The target was the lichenan-specific phosphotransferase enzyme IIB component: MAKALIICAAGMSSSLMAKKTTEYLQGQGQDITVEAIGATEGNKVIESAAFDLYLISPQTRMYFKQFADLGEKVGRPIVQIPPQAYVPIPTGVAALAKVVTDNL

The starting binder was a nanobody, numbered sequentially along its chain: QVQLVESGGGMVQPGGSLRLSCAASGFLPRGYIISWVRRAPGKGPEWVSTILLYSGSTSYADSVKGRFTISRDNAKNTLYLQMNSLKPEDTALYYCATIGSAFFPGGLHWGQGTQVTVSS

Predicted complex (target, then binder):
Amino acid sequence: MAKALIICAAGMSSSLMAKKTTEYLQGQGQDITVEAIGATEGNKVIESAAFDLYLISPQTRMYFKQFADLGEKVGRPIVQIPPQAYVPIPTGVAALAKVVTDNL
Amino acid sequence: QVQLVESGGGMVQPGGSLRLSCAASGFLPRGYIISWVRRAPGKGPEWVSTILLYSGSTSYADSVKGRFTISRDNAKNTLYLQMNSLKPEDTALYYCATIGSAFFPGGLHWGQGTQVTVSS
């Protein structure tokens, strides 16, 4: 089972995108879960290396280099979510799911 | 909790222009993303455009690049989608939607939509 984490701005979780993407992936028979956490926890959760992949939301992109440097240090991929993948419609959920599977 | 109201739709001939409005009732934190999504007859929803409220950065679906422009008027708490060079395939019910950290656990905020019909 693989675990991906969305890091979003403003200290709130992106639980809807995480839930829809998890349901999509598991509906396709993939043993992958997606969770979400606020950007204020970003350094700590990346340093823990508890997730296999970290996804940076569009509104958190100003911290991407900081998070990417930390991911390199702990040996975990850090990728940006494109804006079209961060809309909870079927095409957005499928696009986010593809980002997840392409980078695991 | 914010509510979004779309307006400005109508019937227009191919090549014409329309400006859609998305009026927000309530506070829109700068961490929010606002997207325009459309639903053509018999089809599922399609992403059109996004603006990041913090930076003002904009992005567009390939099918509308160069023809549509998303913008905002902070004084009126309103976002716009300027649609130029309209084509019959742009016919759809257009929605604005927001994903914001403060309101995201409760789901996506959809408006009722505004109908755009491009027909000779």
């Amino acid at each position: 089972m693989a675990k991906a984490l969305i890091i979003c701005a403003a200290g709130m979780s992106s639980s809807l995108m995480a839930k829809k993407t998890t349901e999509y992936l598991q509906g396709q028979g993939q043993d992958i879960t997606v969770e979400a956490i606020g950007a204020t926890e970003g350094n700590k959760v990346i340093e823990s290396a508890a997730f296999d992949l970290y996804l940076i939301s569009p509104q958190t992109r100003m911290y991407f280099k900081q998070f990417a440097d930390l991911g390199e240090k702990v040996g975990r991929p850090i990728v940006q979510i494109p804006p079209q993948a961060y809309v909870p419609i079927p095409t957005g959920v499928a696009a986010l799911a593809k980002v997840v599977t392409d980078n695991l | 909790q914010v509510q979004l109201v779309e307006s400005g739709g109508g019937m227009v001939q191919p090549g014409g222009s329309l400006r859609l409005s998305c009026a927000a009732s309530g506070f829109l934190p700068r961490g929010y993303i606002i997207s325009w999504v459309r639903r053509a007859p018999g089809k599922g929803p399609e992403w059109v455009s996004t603006i990041l409220l913090y930076s003002g950065s904009t992005s567009y679906a390939d099918s509308v690049k160069g023809r549509f422009t998303i913008s905002r008027d902070n004084a009126k708490n309103t976002l716009y989608l300027q649609m130029n060079s309209l084509k019959p395939e742009d016919t759809a019910l257009y929605y604005c939607a927001t994903i914001g950290s403060a309101f995201f656990p409760g789901g996506l905020h959809w408006g009722q939509g505004t109908q755009v019909t491009v027909s000779s």

The site included a largely nonpolar target stretch from Pro83 to Ile89 and a helical patch bearing Pro58, Gln59, Arg61 and Met62. The binder's framework and CDR3 covered the nonpolar stretch, while CDR1 and CDR2 reached both regions. All structures and effects described here were computed predictions, and binding was never measured.

## Design 1: I33V, F104H

The I33V and F104H changes compromised predicted affinity. Binder Ile33 in CDR1 had rested against target Gln59 and Tyr86, while Phe104 in CDR3 grazed target Ser13. Valine may have been too short, but no reliable pose emerged to show this.

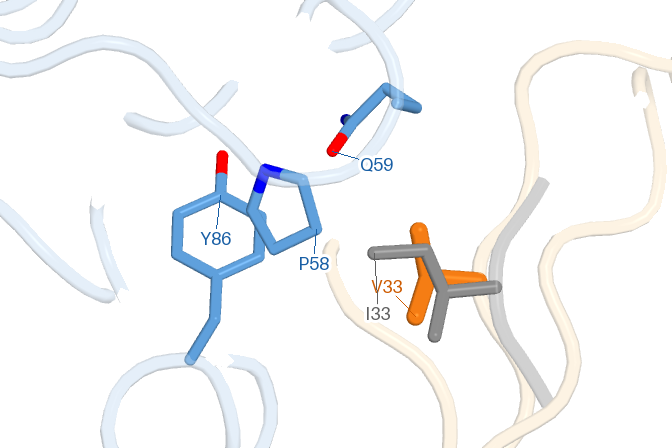
I33V is shown with the old side chain gray, the new one orange, and target Pro58, Gln59 and Tyr86 blue. Throughout, dashed lines are the polar contacts of just the one model drawn; only those that persist from model to model count as bonds in the text.

## Design 2: L52S, L108S

For predicted binding, L52S with L108S was very harmful. Binder Leu52 in CDR2 had lain against target Pro58 and Arg61, and Leu108 in CDR3 against target Pro88. The new complex was uncertain, plausibly because small, polar serines removed nonpolar surface from both loops.

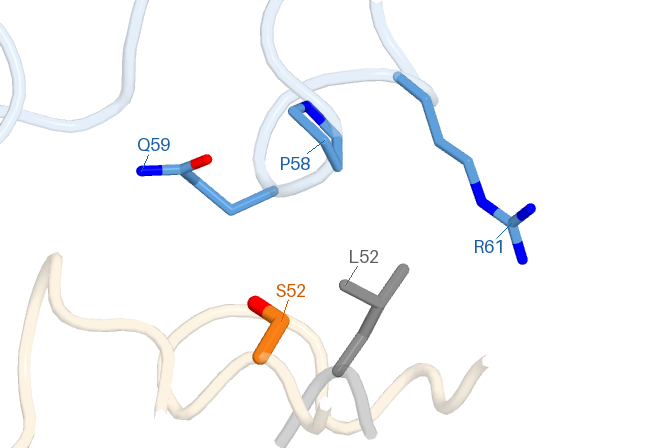
L52S is shown with target Pro58, Gln59 and Arg61.

## Design 3: L52D, F104H

With L52D and F104H in place, the binder was predicted to underperform the working design. Aspartate could in principle pair with target Arg61, but no dependable pose supported that. Losing the leucine's packing may have mattered more.

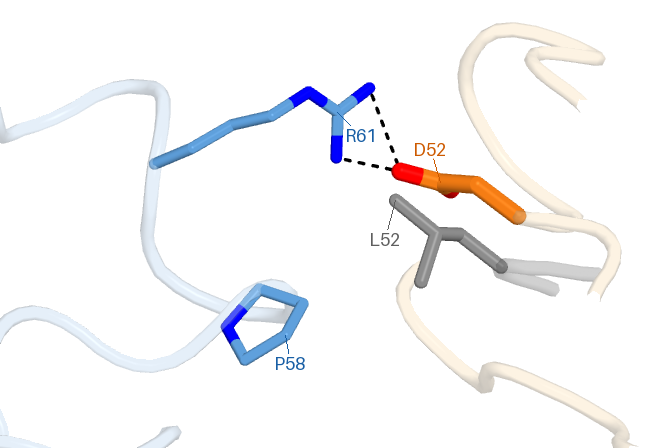
L52D is shown with target Pro58 and Arg61.

## Design 4: T50I, P105L

The T50I and P105L changes lowered modelled affinity. Binder Thr50 in CDR2 had sat against target Pro83, whereas Pro105 in CDR3 had no consistent partner. The altered binder could not be placed reliably, leaving the cause open.

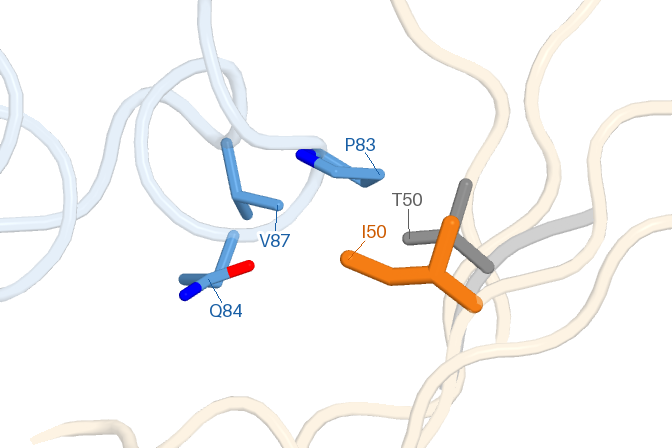
T50I is shown with target Pro83, Gln84 and Val87.

## Design 5: S57R, F104Y

For computed binding, S57R with F104Y was severely harmful. Binder Ser57 in CDR2 had hydrogen-bonded to target Arg61. Bringing another arginine there may have caused charge repulsion, although the new pose was too uncertain to interpret.

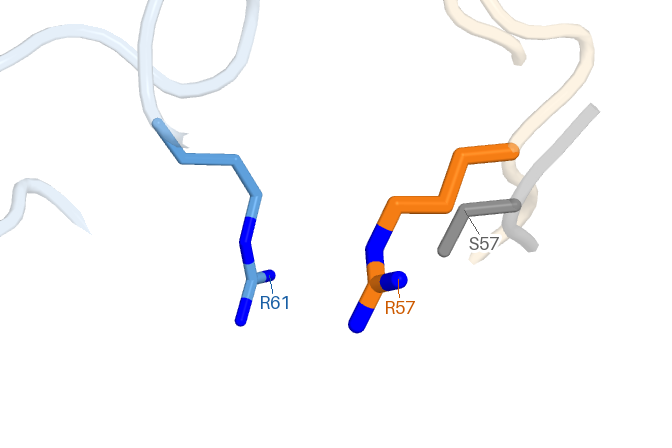
S57R is shown with target Arg61.

## Design 6: L52N, A102P

With L52N and A102P, the binder fell far below the working design in the predictions, and its placement was unresolved. Polar asparagine may have substituted poorly for leucine against target Pro58 and Arg61. Proline could also have constrained CDR3, where binder Ala102 had brushed target Met12.

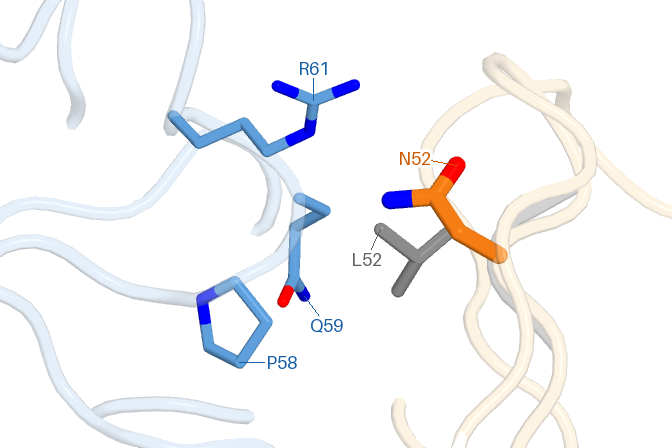
L52N is shown with target Pro58, Gln59 and Arg61.

## Design 7: I33Y, S59V

The I33Y and S59V changes weakened predicted affinity. Tyrosine added bulk where binder Ile33 had met target Gln59 and Tyr86, and valine replaced a CDR2 serine lying against target Pro83. Crowding was possible, but no trustworthy pose was obtained.

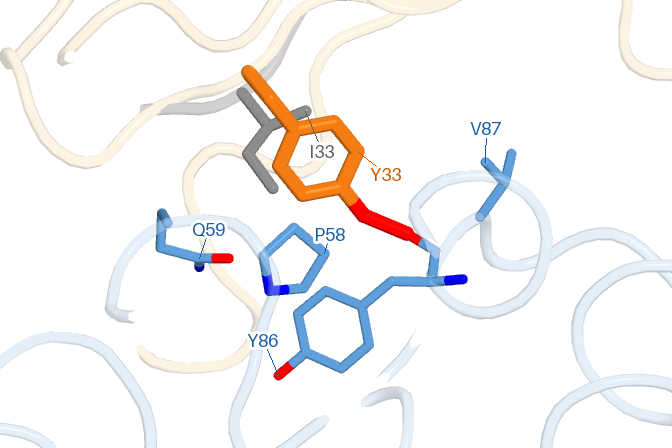
I33Y is shown with target Pro58, Gln59, Tyr86 and Val87.

## Design 8: I33M, L108F

For predicted binding, I33M with L108F was beneficial, and this became the working design. Binder Met33 kept the contacts with target Gln59 and Tyr86 and added Pro58, while binder Phe108 stayed against target Pro88. Methionine's flexible reach, phenylalanine's broad face, or both may have improved the fit.

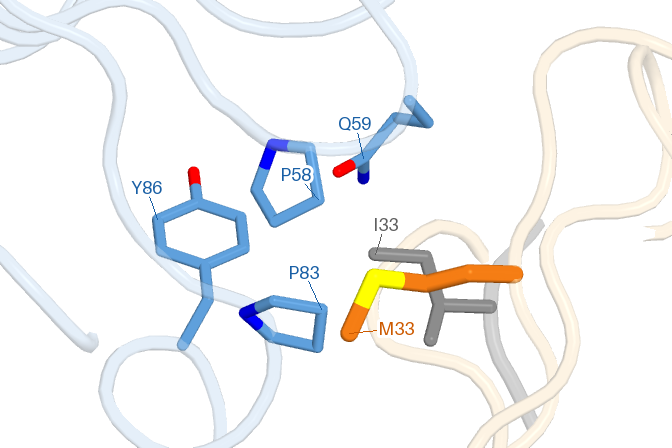
I33M is shown with target Pro58, Gln59, Pro83 and Tyr86.

## Design 9: Y54D, I99P

With Y54D and I99P in place, the binder was predicted to outperform the working design by a wide margin, and both were retained. In CDR2, Tyr54 had leaned on target Met62, whereas Asp54 formed a salt bridge with target Arg61. That arginine also gained a hydrogen bond from the binder's Gly31 backbone and packing from its Leu52.

In CDR3, Pro99 kept the isoleucine's contact with target Tyr86 but gave up Met17 and Pro88, while binder Phe108 reached target Ser13. Charge pairing was a plausible source of the gain, though proline may also have helped by stiffening the loop.

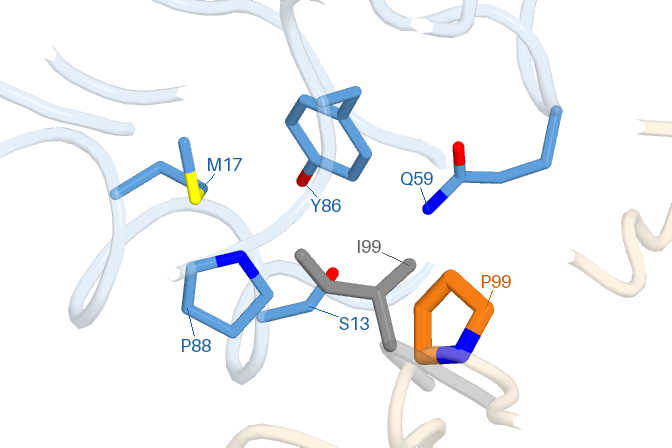
I99P is shown with target Ser13, Met17, Gln59, Tyr86 and Pro88.

## Design 10: M33L, T50F, L53E, P99Y

The M33L, T50F, L53E and P99Y changes sharply compromised modelled affinity. Binder Leu33 traded target Pro58 for Gln59, and binder Glu53 lost a slight contact with target Arg61. The binder's larger Phe50 and Tyr99 added packing, and Tyr99 hydrogen-bonded to the target's Tyr86 backbone. However, binder Gly31 lost its hydrogen bond and binder Phe108 left target Ser13 and Leu16, which may have outweighed those additions.

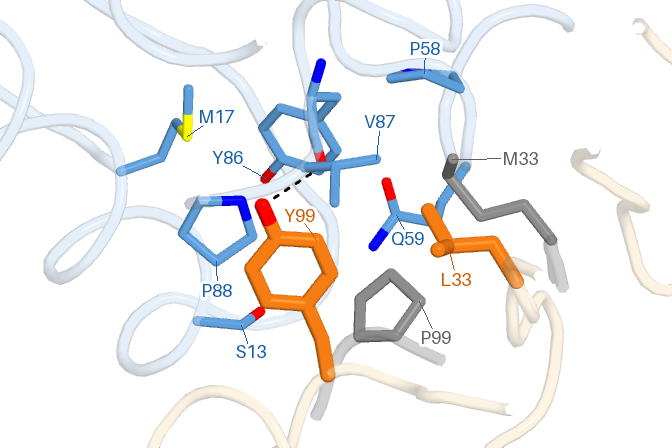
P99Y and M33L are shown with target residues including Ser13, Pro58, Gln59 and Tyr86.

## Design 11: M33S, S35I

For computed binding, the CDR1 pair M33S and S35I was very harmful. Binder Ile35 settled against target Val87, but binder Ser33 only grazed target Gln59, giving up methionine's packing on Pro58 and Tyr86. Target Arg61 also lost its bonds to binder Gly31 and Asp54, suggesting a wider disturbance.

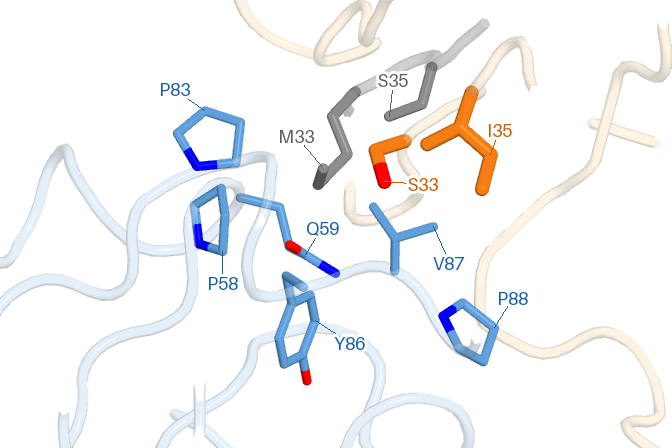
M33S and S35I are shown with target residues including Pro58, Gln59, Tyr86 and Val87.

## Design 12: S35G, D54N

With S35G and D54N, the binder greatly underperformed the working design in the predictions. Binder Gly35 lost a marginal contact with target Val87. Binder Asn54, similar to aspartate in size but neutral, lost the salt bridge and merely brushed target Gln59 and Met62. This suggested that the charge mattered, although the glycine may have contributed.

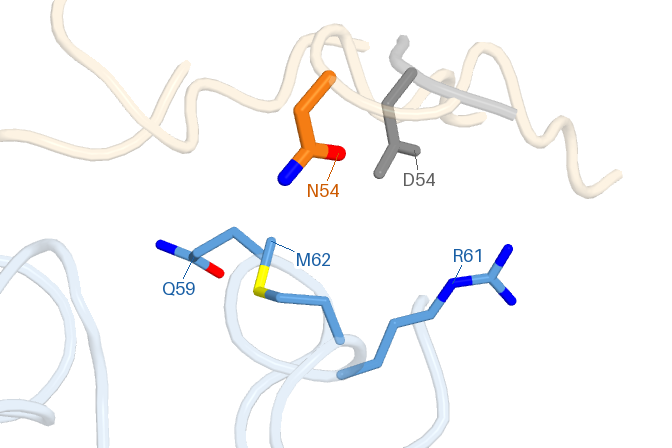
D54N is shown with target Gln59, Arg61 and Met62.

## Design 13: Y32F, G100S, F103H, F104H

The Y32F, G100S, F103H and F104H changes boosted predicted affinity and entered the working design. In CDR1, Phe32 touched target Gln59 more lightly than tyrosine had, and Met33 gained target Pro83. In CDR3, Ser100, His103 and His104 each newly skimmed target Met12. These modest differences did not clearly explain the gain.

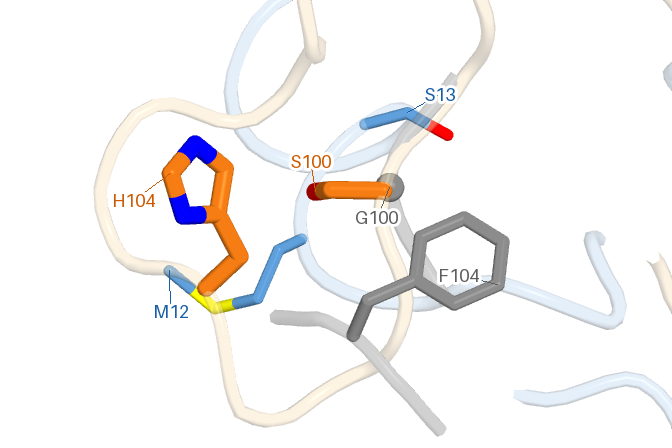
G100S and F104H are shown with target Met12 and Ser13.

## Design 14: L52E, A102G, H103Y, P105D

For modelled binding, combining L52E, A102G, H103Y and P105D was harmful. Binder Glu52 formed a salt bridge with target Arg61 while binder Asp54 lost its own, suggesting that the acids competed. In CDR3, Tyr103 pressed against target Met12, Gly102 still only grazed it, and Asp105 had no stable partner.

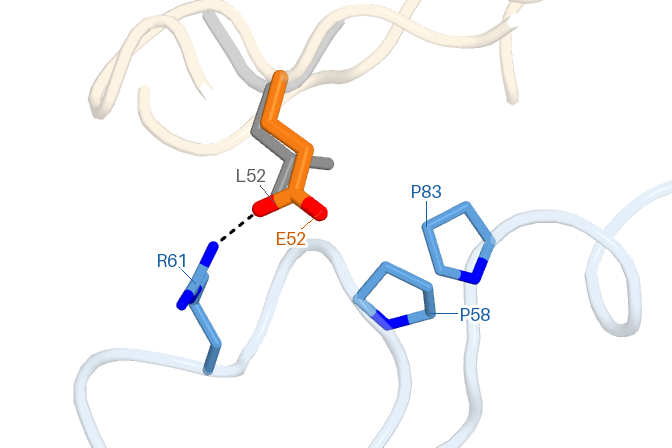
L52E is shown with target Pro58, Arg61 and Pro83.

## Design 15: S101M, F108Q

With S101M and F108Q in place, the binder was predicted to fall far short of the working design. Binder Phe108 had nestled among target Ser13, Leu16, Met17, Tyr86 and Pro88. Glutamine held none of these, probably being too polar for the patch. The pose shifted, and Met101 in CDR3 only brushed target Leu16 and Pro88.

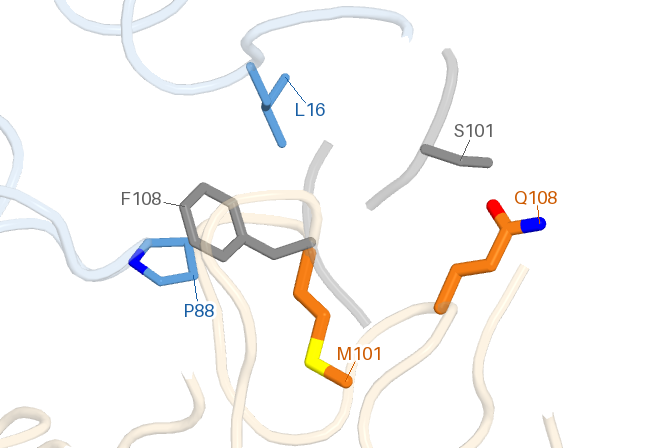
F108Q and S101M are shown with target Leu16 and Pro88, with the old binder overlaid on the new pose.

## Design 16: P99D, F108H

The P99D and F108H changes reduced predicted affinity. Binder Asp99 exchanged packing on target Tyr86 for hydrogen bonds to target Ser13 and Gln59. Binder His108 made no lasting contact, and the binder's Asp54 salt bridge disappeared. The new polar bonds apparently did not compensate.

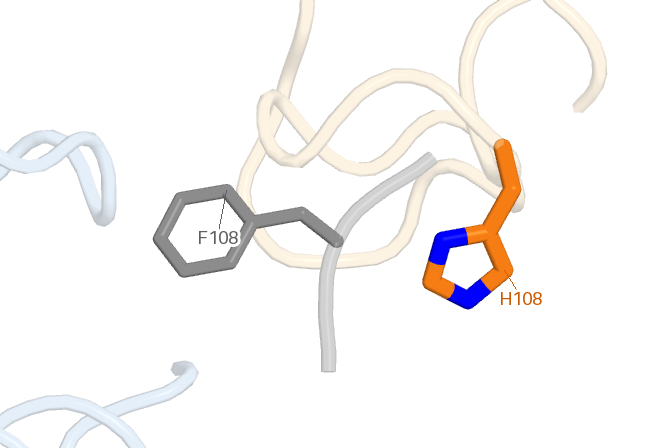
F108H is shown with the old binder overlaid on the new pose and no target residue near enough to draw.

## The final design

Design 13 was the best overall, with a confidently modelled interface and far better predicted binding than the start. It carried I33M, L108F, Y54D, I99P, Y32F, G100S, F103H and F104H.

Its sequence was: QVQLVESGGGMVQPGGSLRLSCAASGFLPRGFMISWVRRAPGKGPEWVSTILLDSGSTSYADSVKGRFTISRDNAKNTLYLQMNSLKPEDTALYYCATPSSAHHPGGFHWGQGTQVTVSS

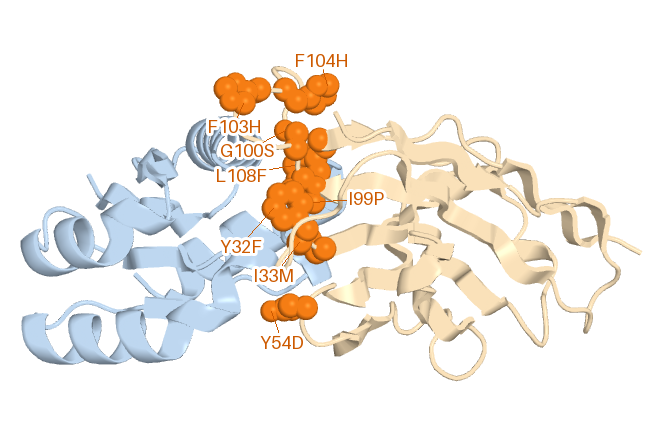
The final complex is shown with the target pale blue, the binder pale orange, and side chains differing from the start as orange spheres.

## What the predictions favored

Because changes came in groups, preferences at single positions remained inferences. Around target Arg61, the predictions favored an acid at binder position 54, supported by nonpolar Leu52 and a hydrogen bond from Ser55. They favored flexible methionine at binder position 33 against target Pro58, Pro83 and Tyr86, and compact proline at 99 against Tyr86. A nonpolar aromatic ring at binder position 108 joined the target's Ser13–Met17 helix to its Tyr86 and Pro88. Binder Val37, Pro45 and Trp110 covered target Ile89, while binder Trp47 and Thr50 met target Gln84 and Pro83.

The predictions disfavored designs with polar replacements at binder positions 52 or 108, a neutralized position 54, small residues at 33, or an arginine or competing acid beside target Arg61. Added contacts did not pay when they came at the expense of the Asp54 salt bridge or the Phe108 packing.